Researcher: The target is the bacterial cell division protein ZapA: MAKANSQVQGIAVQIFGEEYLIAERDAVKVQKIASYVDEKMREIDEQHPGRIPASKLAVLAAMTIADELLNALGEQNRLAETAQENLQRLTELVDARASMVTERVEDLSASRRRWREEERQPDYSTVE

The starting nanobody, numbered sequentially along its chain, is: QVQLVESGGGMVQPGGSLRLSCAASGFTLEFYSMSWVRRAPGKGPEWVSTIRGLFGNTYYADSVKGRFTISRDNAKNTLYLQMNSLKPEDTALYYCAREGSIFGGPRSYSHWGQGTQVTVSS

In silico complex, binder last:
């Protein structure tokens, strides 16, 4: 069964004028990743045309990606915090009628809060 | 080669709805943080909403939260702003803007459209 599908061919992509062979089966995904990196390298290069070696442009593009990842993780933490607050509110409504159920939910909620600490979300509300 | 063209503005009564579009060309919209910014008569620019980069997190000014929705159609390379429950205070020229590189200075916009007028009056 399906052993033929384990044959992996390199997918050729172009990034900042150089070709790479990538071992991956999802050609659409690999091309999107390559296009993203290529566009970020070119965006940075446009600020200093021809002055930054491609290897340093790649590092700066990686920093852009890392920045986006850290911001997305911060948003994920805020969503988890909101879900925890909604659960607490539901627990309080139930507590008016069934306190023993409320105590179990509070124990679970306290566990989650210790595990998922607050993290500041990047602030896009300021505009010059 | 980078272009942003807004459309969908117009005149609408208070409580009405409009959907703004921003057609992008010369870059892959999905890869950039994109914002709507508005300028009311006699006032400076006011940030409205942002959809952020590849991950697509959305953010809103307090004045529009719950009434406006930023979105994009990556296949069409187009940004949208759905505006509901419009108020006279929402009357402004609305611009689509692309956020510049994090290495080009703090919270700046590298490219702007020409704007589309939204007028909310009875």
């Amino acid at each position: 069964m399906a052993k033929a599908n384990s044959q992996v061919q390199g997918i050729a992509v172009q990034i900042f004028g150089e070709e790479y062979l990538i071992a991956e089966r999802d050609a659409v995904k690999v091309q999107k990743i390559a296009s993203y990196v290529d566009e970020k390298m070119r965006e940075i290069d446009e600020q200093h045309p021809g002055r930054i070696p491609a290897s340093k442009l790649a590092v700066l593009a990686a920093m852009t990606i890392a920045d986006e990842l850290l911001n997305a993780l911060g948003e994920q933490n805020r969503l988890a915090e909101t879900a925890q607050e909604n659960l607490q509110r539901l627990t309080e409504l139930v507590d008016a009628r069934a306190s023993m159920v409320t105590e179990r939910v509070e124990d679970l909620s306290a566990s989650r809060r210790r595990w998922r600490e607050e993290e500041r979300q990047p602030d896009y509300s300021t505009v010059e | 080669q980078v272009q942003l063209v807004e459309s969908g503005g117009g005149m609408v009564q208070p409580g009405g709805s409009l959907r703004l579009s921003c057609a992008a060309s010369g870059f892959t919209l999905e890869f950039y943080s994109m914002s709507w910014v508005r300028r009311a008569p006699g006032k400076g620019p006011e940030w409205v909403s942002t959809i952020r980069g590849l991950f697509g997190n959305t953010y809103y000014a307090d004045s529009v939260k719950g009434r406006f929705t930023i979105s994009r159609d990556n296949a069409k390379n187009t940004l949208y702003l759905q505006m509901n429950s419009l108020k006279p205070e929402d009357t402004a020229l609305y611009y689509c803007a692309r956020e510049g590189s994090i290495f080009g200075g703090p919270r700046s916009y590298s490219h702007w459209g020409q704007g589309t007028q939204v007028t909310v009056s009875s």

Where does it sit?

Modeller: On a helical, largely acidic surface. CDR1 lies along target residues K32 to E43, CDR2 reaches target Y36 and E68 to E75, and CDR3 covers a hydrophobic patch around target I44 and M63. All structures and outcomes here are computed, not measured.

Researcher: Would Y32D make a stronger or a weaker candidate?

Modeller: Far weaker, by prediction. The binder's Y32, in CDR1, hydrogen-bonds to target E39 and rests against E43. With aspartate, no reliable pose emerges. Losing the ring and placing a negative charge beside those glutamates probably both hurt.

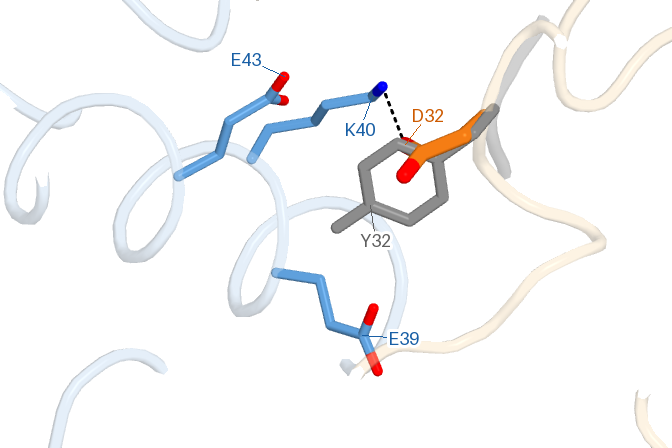
Y32D beside target E39, K40 and E43, with the old side chain gray, the new one orange and target residues blue. The close-ups each come from a single predicted structure, whose polar contacts are dashed; a bond that most other predictions lack is treated as absent in the text.

Researcher: What's the binding outcome of I102F, in CDR3?

Modeller: No meaningful predicted shift. Isoleucine touches target D67, and phenylalanine reaches T64 as well, without evident benefit. The starting design remains the incumbent.

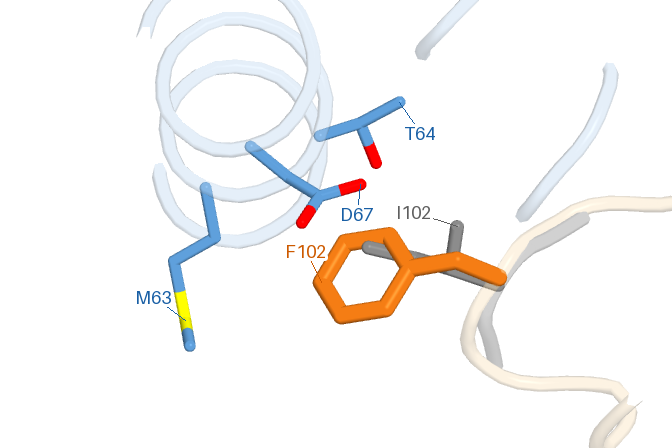
I102F with target M63, T64 and D67.

Researcher: Rate G53P, in CDR2: helps, hurts, or neutral?

Modeller: It helps in the prediction and joins the incumbent. Glycine has no stable contact, whereas proline lies against target E68, although the binder's F55 loses target E68, L69 and A72. The new contact or a stiffer loop may outweigh that loss.

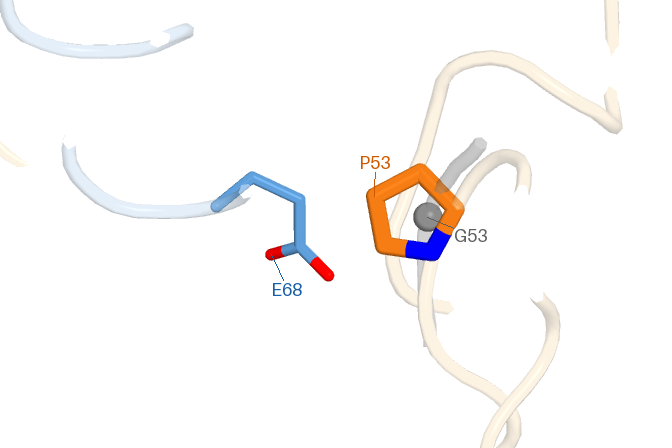
G53P with target E68.

Researcher: If the incumbent acquires P53G/E99M/G100L/G105Q, which way would binding move?

Modeller: Upward, as modelled, so this becomes the incumbent, with glycine back at 53. In CDR3, L100 packs against target E43 and Q47, where glycine only grazes E43. M99 brushes target E43 just as glutamate does, and Q105 gives up a faint contact with target Q47.

The pose moves too. Binder F55 regains target A72, I102 trades target D67 for I44, and F103 gains a backbone hydrogen bond with target T64, while binder F31 and N57 lose target K40 and E75 respectively. Added packing and less negative charge are plausible reasons, but no single substitution can take the credit.

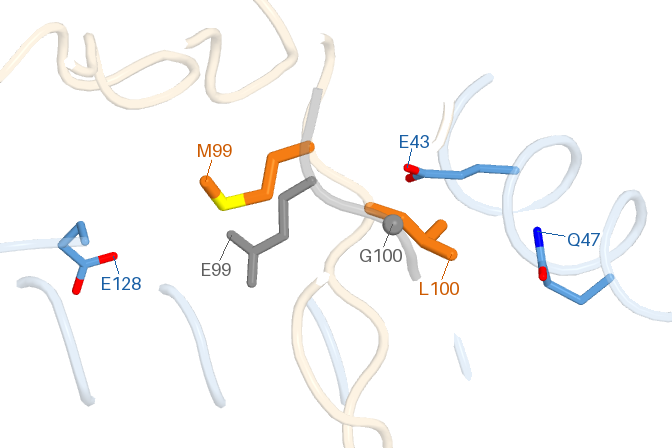
G100L and E99M with target E43, Q47 and E128.

Researcher: Would G53P make this new incumbent stronger or weaker?

Modeller: Neither; it is predicted to be equivalent, so glycine stays. Proline again supplies a contact with target E68 that glycine lacks, so its value apparently depends on the rest of the binder.

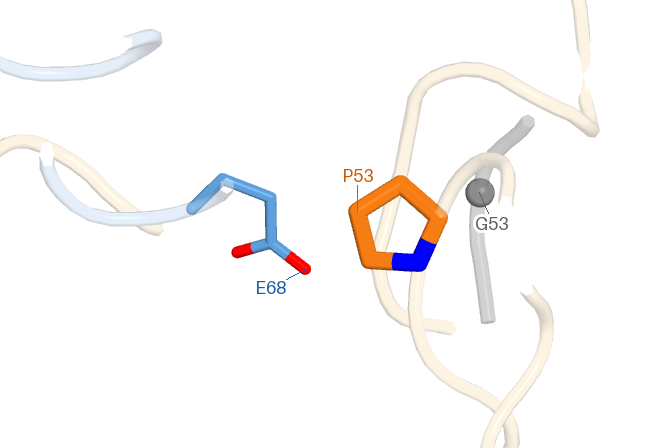
G53P beside target E68.

Researcher: What's the outcome of F27V/R107T?

Modeller: A large reduction in predicted binding. F27 in CDR1 only skims target E39, and R107 in CDR3 only skims target N71, yet the candidate cannot be placed with confidence. Such light contacts don't explain the loss; either residue might support its loop's shape.

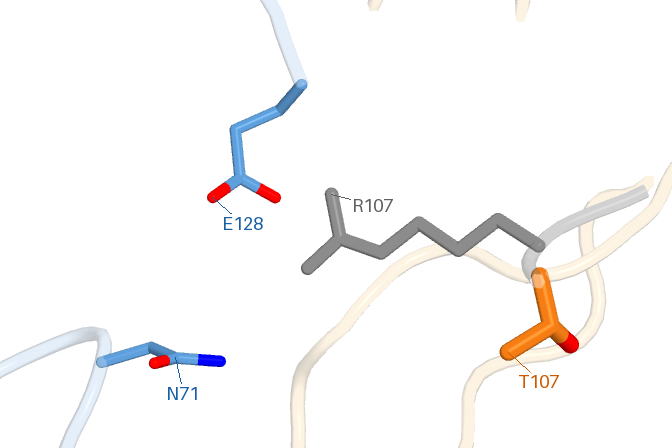
R107T, laid onto the earlier design's pose, with target N71 and E128.

Researcher: Does G53P/S101T help, hurt, or neither?

Modeller: It helps, by prediction, and both substitutions are carried forward. Proline adds its contact with target E68, and binder N57 recovers target E75. T101 in CDR3, like serine, only brushes target K40, E43 and T64. Since G53P alone is neutral on this background, threonine seems to matter, by itself or together with proline, though its contacts don't show why.

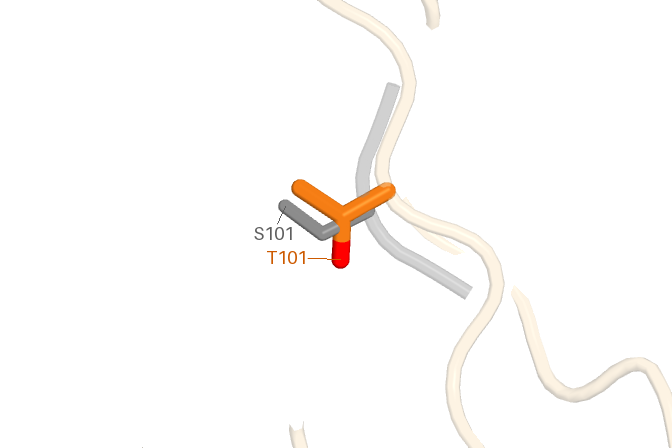
S101T, with no target residue near enough to be drawn.

Researcher: Suppose the incumbent acquires F31L. Where does binding go?

Modeller: Sharply downward, in the prediction. The CDR1 phenylalanine spans target K32, S35, Y36 and E39, while leucine keeps just S35 and Y36. The pose shifts, and a new backbone hydrogen bond between binder T101 and target K40 does not compensate. A broad, flat ring probably covers this helix better than a branched side chain.

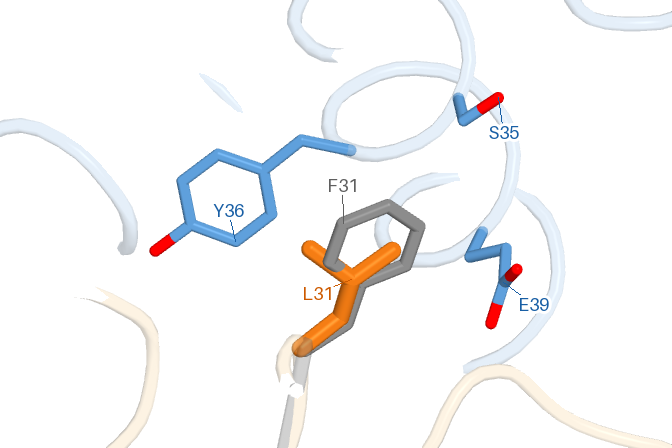
F31L with target S35, Y36 and E39, the old binder laid onto the new pose.

Researcher: Would R52Y be a stronger or a weaker candidate?

Modeller: Weaker, as computed. R52 in CDR2 forms a salt bridge with target E68; tyrosine instead touches and hydrogen-bonds to target E75. In the altered pose, binder Y59 and I102 pick up target L79 and Q47, but binder F55 and N57 lose target A72 and E75. The charge pair may hold CDR2 in position.

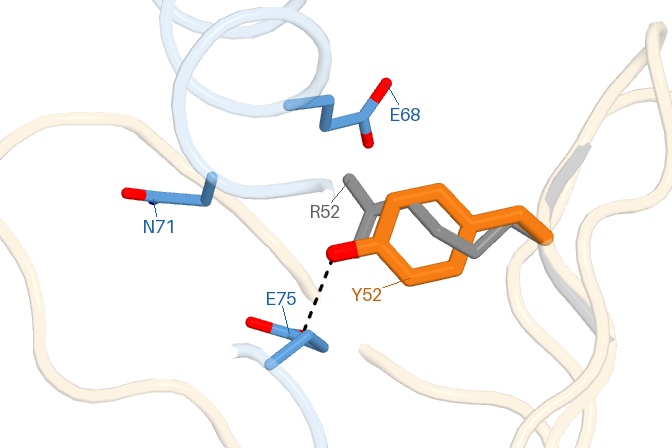
R52Y with target E68, N71 and E75, the old binder laid onto the new pose.

Researcher: What does Y32Q do to binding?

Modeller: It brings a predicted reduction. Tyrosine's hydrogen bond to target E39 and its packing against E39 and E43 give way to glancing contacts with K40 and E43. Glutamine is uncharged, which suggests that repulsion is only part of aspartate's problem here and that the tyrosine itself contributes.

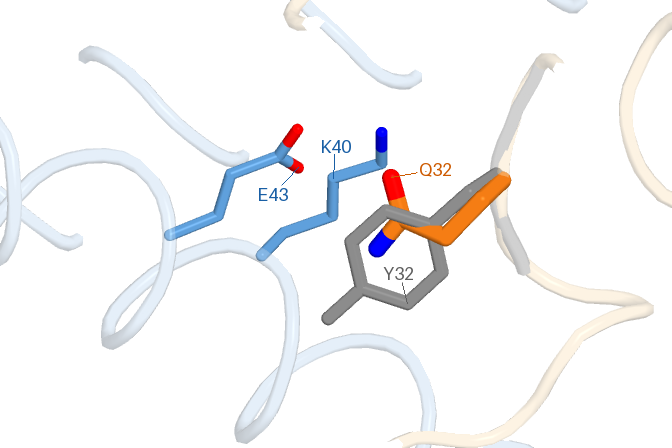
Y32Q with target K40 and E43, the old binder laid onto the new pose.

Researcher: Rate F31Y: helps, hurts, or neutral?

Modeller: It hurts predicted binding. Tyrosine retains phenylalanine's contacts with target K32, S35, Y36 and E39 and adds a hydrogen bond to S35, so the contacts don't account for the result. Perhaps stripping water from the hydroxyl costs more than the bond returns.

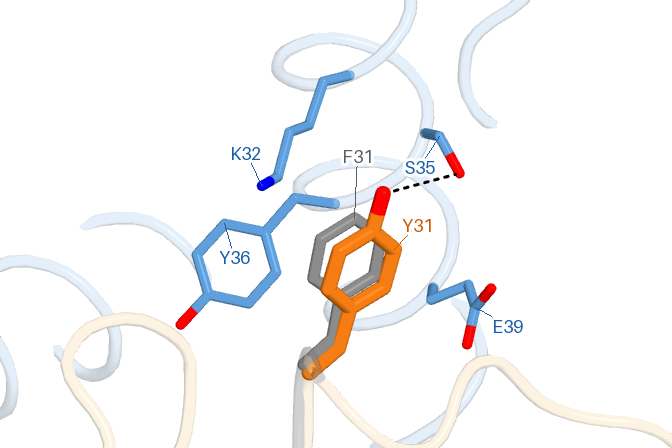
F31Y with target K32, S35, Y36 and E39.

Researcher: With T28R/F31H/Y32W/L100Y, which direction would binding move?

Modeller: Downward, as modelled. R28 keeps the backbone hydrogen bond to target E39 but loses threonine's side-chain bond. H31 lets go of target K32 while gaining hydrogen bonds with E39 and K40. W32 keeps tyrosine's contacts and adds target K40, and Y100 touches the same residues as leucine.

The pose shifts, bringing binder F27 onto target E39, L54 onto target E68 and R98 into a salt bridge with target E43, but breaking the bridge between binder E30 and target K32. The loss cannot be pinned on any one substitution.

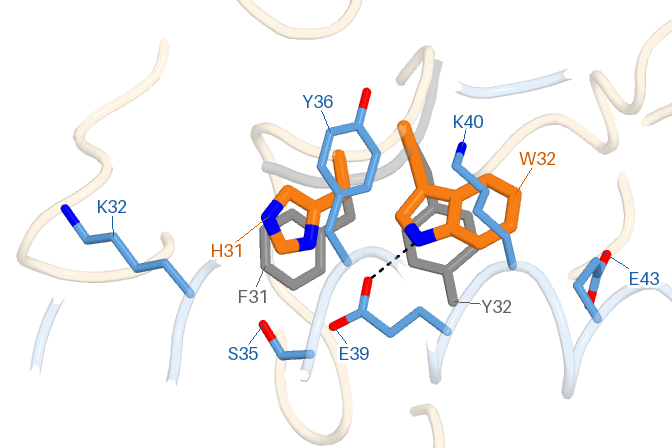
F31H and Y32W with target K32, S35, Y36, E39, K40 and E43.

Researcher: Is T28P stronger or weaker?

Modeller: Weaker, by prediction. T28 in CDR1 hydrogen-bonds to target E39 through both backbone and side chain, whereas proline merely rests against it. Proline has neither a backbone NH nor a hydroxyl to offer the carboxylate, which likely explains the drop.

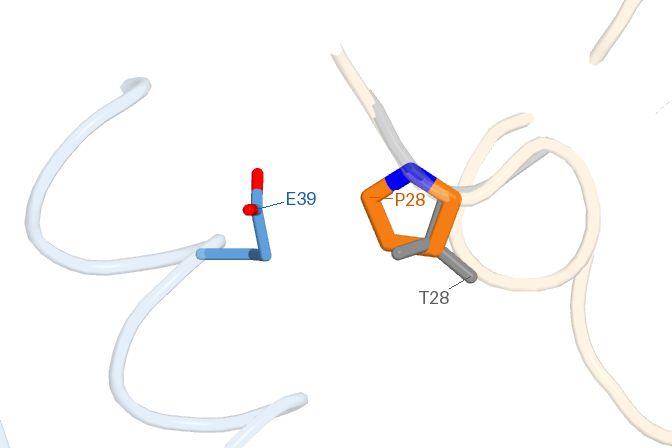
T28P with target E39, the old binder laid onto the new pose.

Researcher: What's the binding outcome of L54M/F103Y?

Modeller: No meaningful computed shift, so the incumbent stands. M54 in CDR2 keeps leucine's contact with target Y36 and extends to K32, and binder R52 gains packing against target E68. Y103 in CDR3 matches phenylalanine on target M63, T64 and D67, backbone hydrogen bond included. These conservative substitutions seem tolerated, at least together.

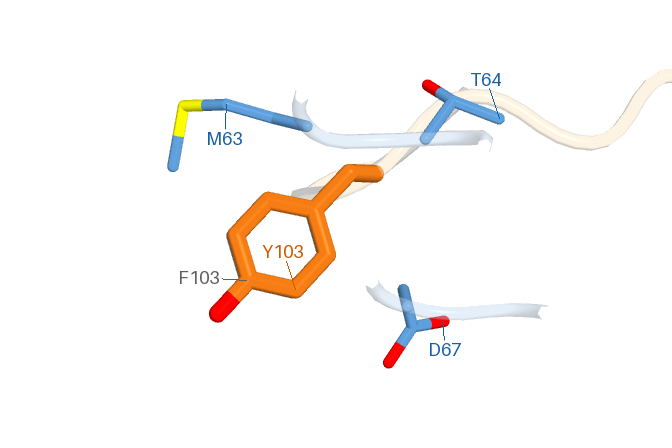
F103Y with target M63, T64 and D67.

Researcher: How does N57P/F103V rate?

Modeller: It hurts, in the prediction. P57 in CDR2 touches target E75 as asparagine does. V103 holds target M63 and T64 and the backbone hydrogen bond, but falls short of D67. The smaller side chain may be responsible, though proline could also strain CDR2.

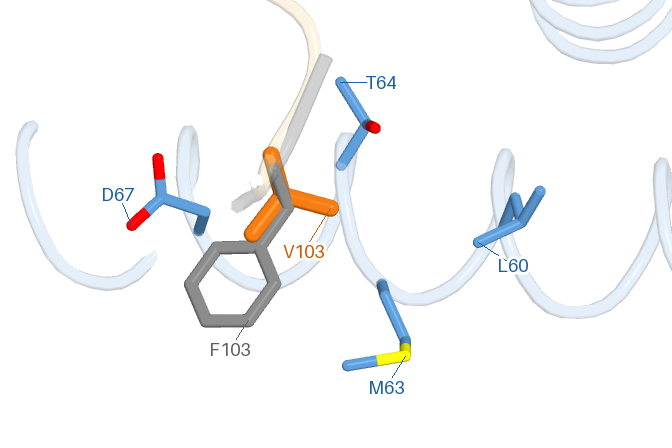
F103V with target L60, M63, T64 and D67.

Researcher: If the incumbent acquires L54K, which way does binding move?

Modeller: Steeply downward, as predicted. Leucine lies against target Y36, and with lysine no dependable pose appears. Methionine, also long and flexible, is tolerated alongside F103Y, so the likely trouble is a positive charge at a hydrophobic contact near target K32.

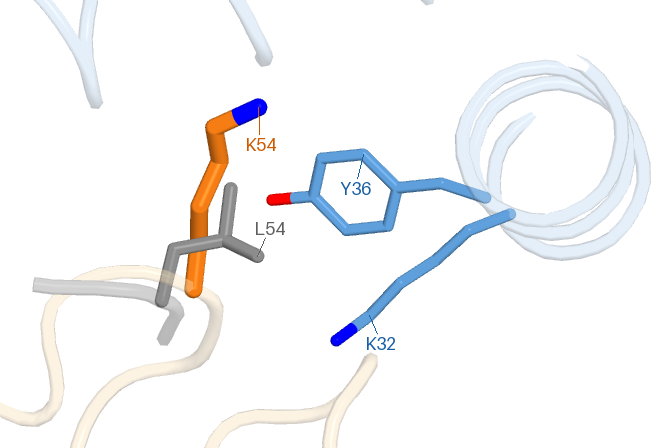
L54K with target K32 and Y36.

Researcher: Which design is best overall?

Modeller: The incumbent carrying G53P/E99M/G100L/S101T/G105Q: QVQLVESGGGMVQPGGSLRLSCAASGFTLEFYSMSWVRRAPGKGPEWVSTIRPLFGNTYYADSVKGRFTISRDNAKNTLYLQMNSLKPEDTALYYCARMLTIFGQPRSYSHWGQGTQVTVSS

It is predicted to bind far better than the start, with moderate confidence in the modelled interface.

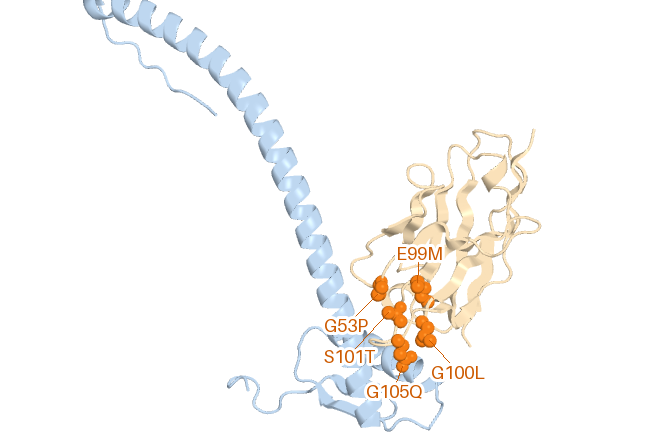
The whole final complex, with the target pale blue, the binder pale orange and side chains that differ from the start as orange spheres.

Researcher: What does this target want from a binder?

Modeller: In CDR1, the predictions favor hydrogen-bond donors for target E39, supplied by T28 and Y32, and a phenylalanine at 31 lying along the helix, with binder E30 paired to target K32. In CDR2, they favor arginine at 52 for target E68, proline beside it in some contexts, and a hydrophobic residue at 54 against target Y36.

In CDR3, the favored design puts L100 against target E43 and Q47, I102 against target I44, and an aromatic ring at 103 over target M63, T64 and D67. The support for L100 is shared with M99 and Q105, and that for T101 comes alongside P53.

The predictions argue against aspartate or glutamine at binder position 32, leucine or tyrosine at 31, proline at 28, tyrosine at 52 and lysine at 54, and against the pairs F27V/R107T and N57P/F103V. Although the site is largely acidic, they suggest that positive charge belongs where it can reach a carboxylate.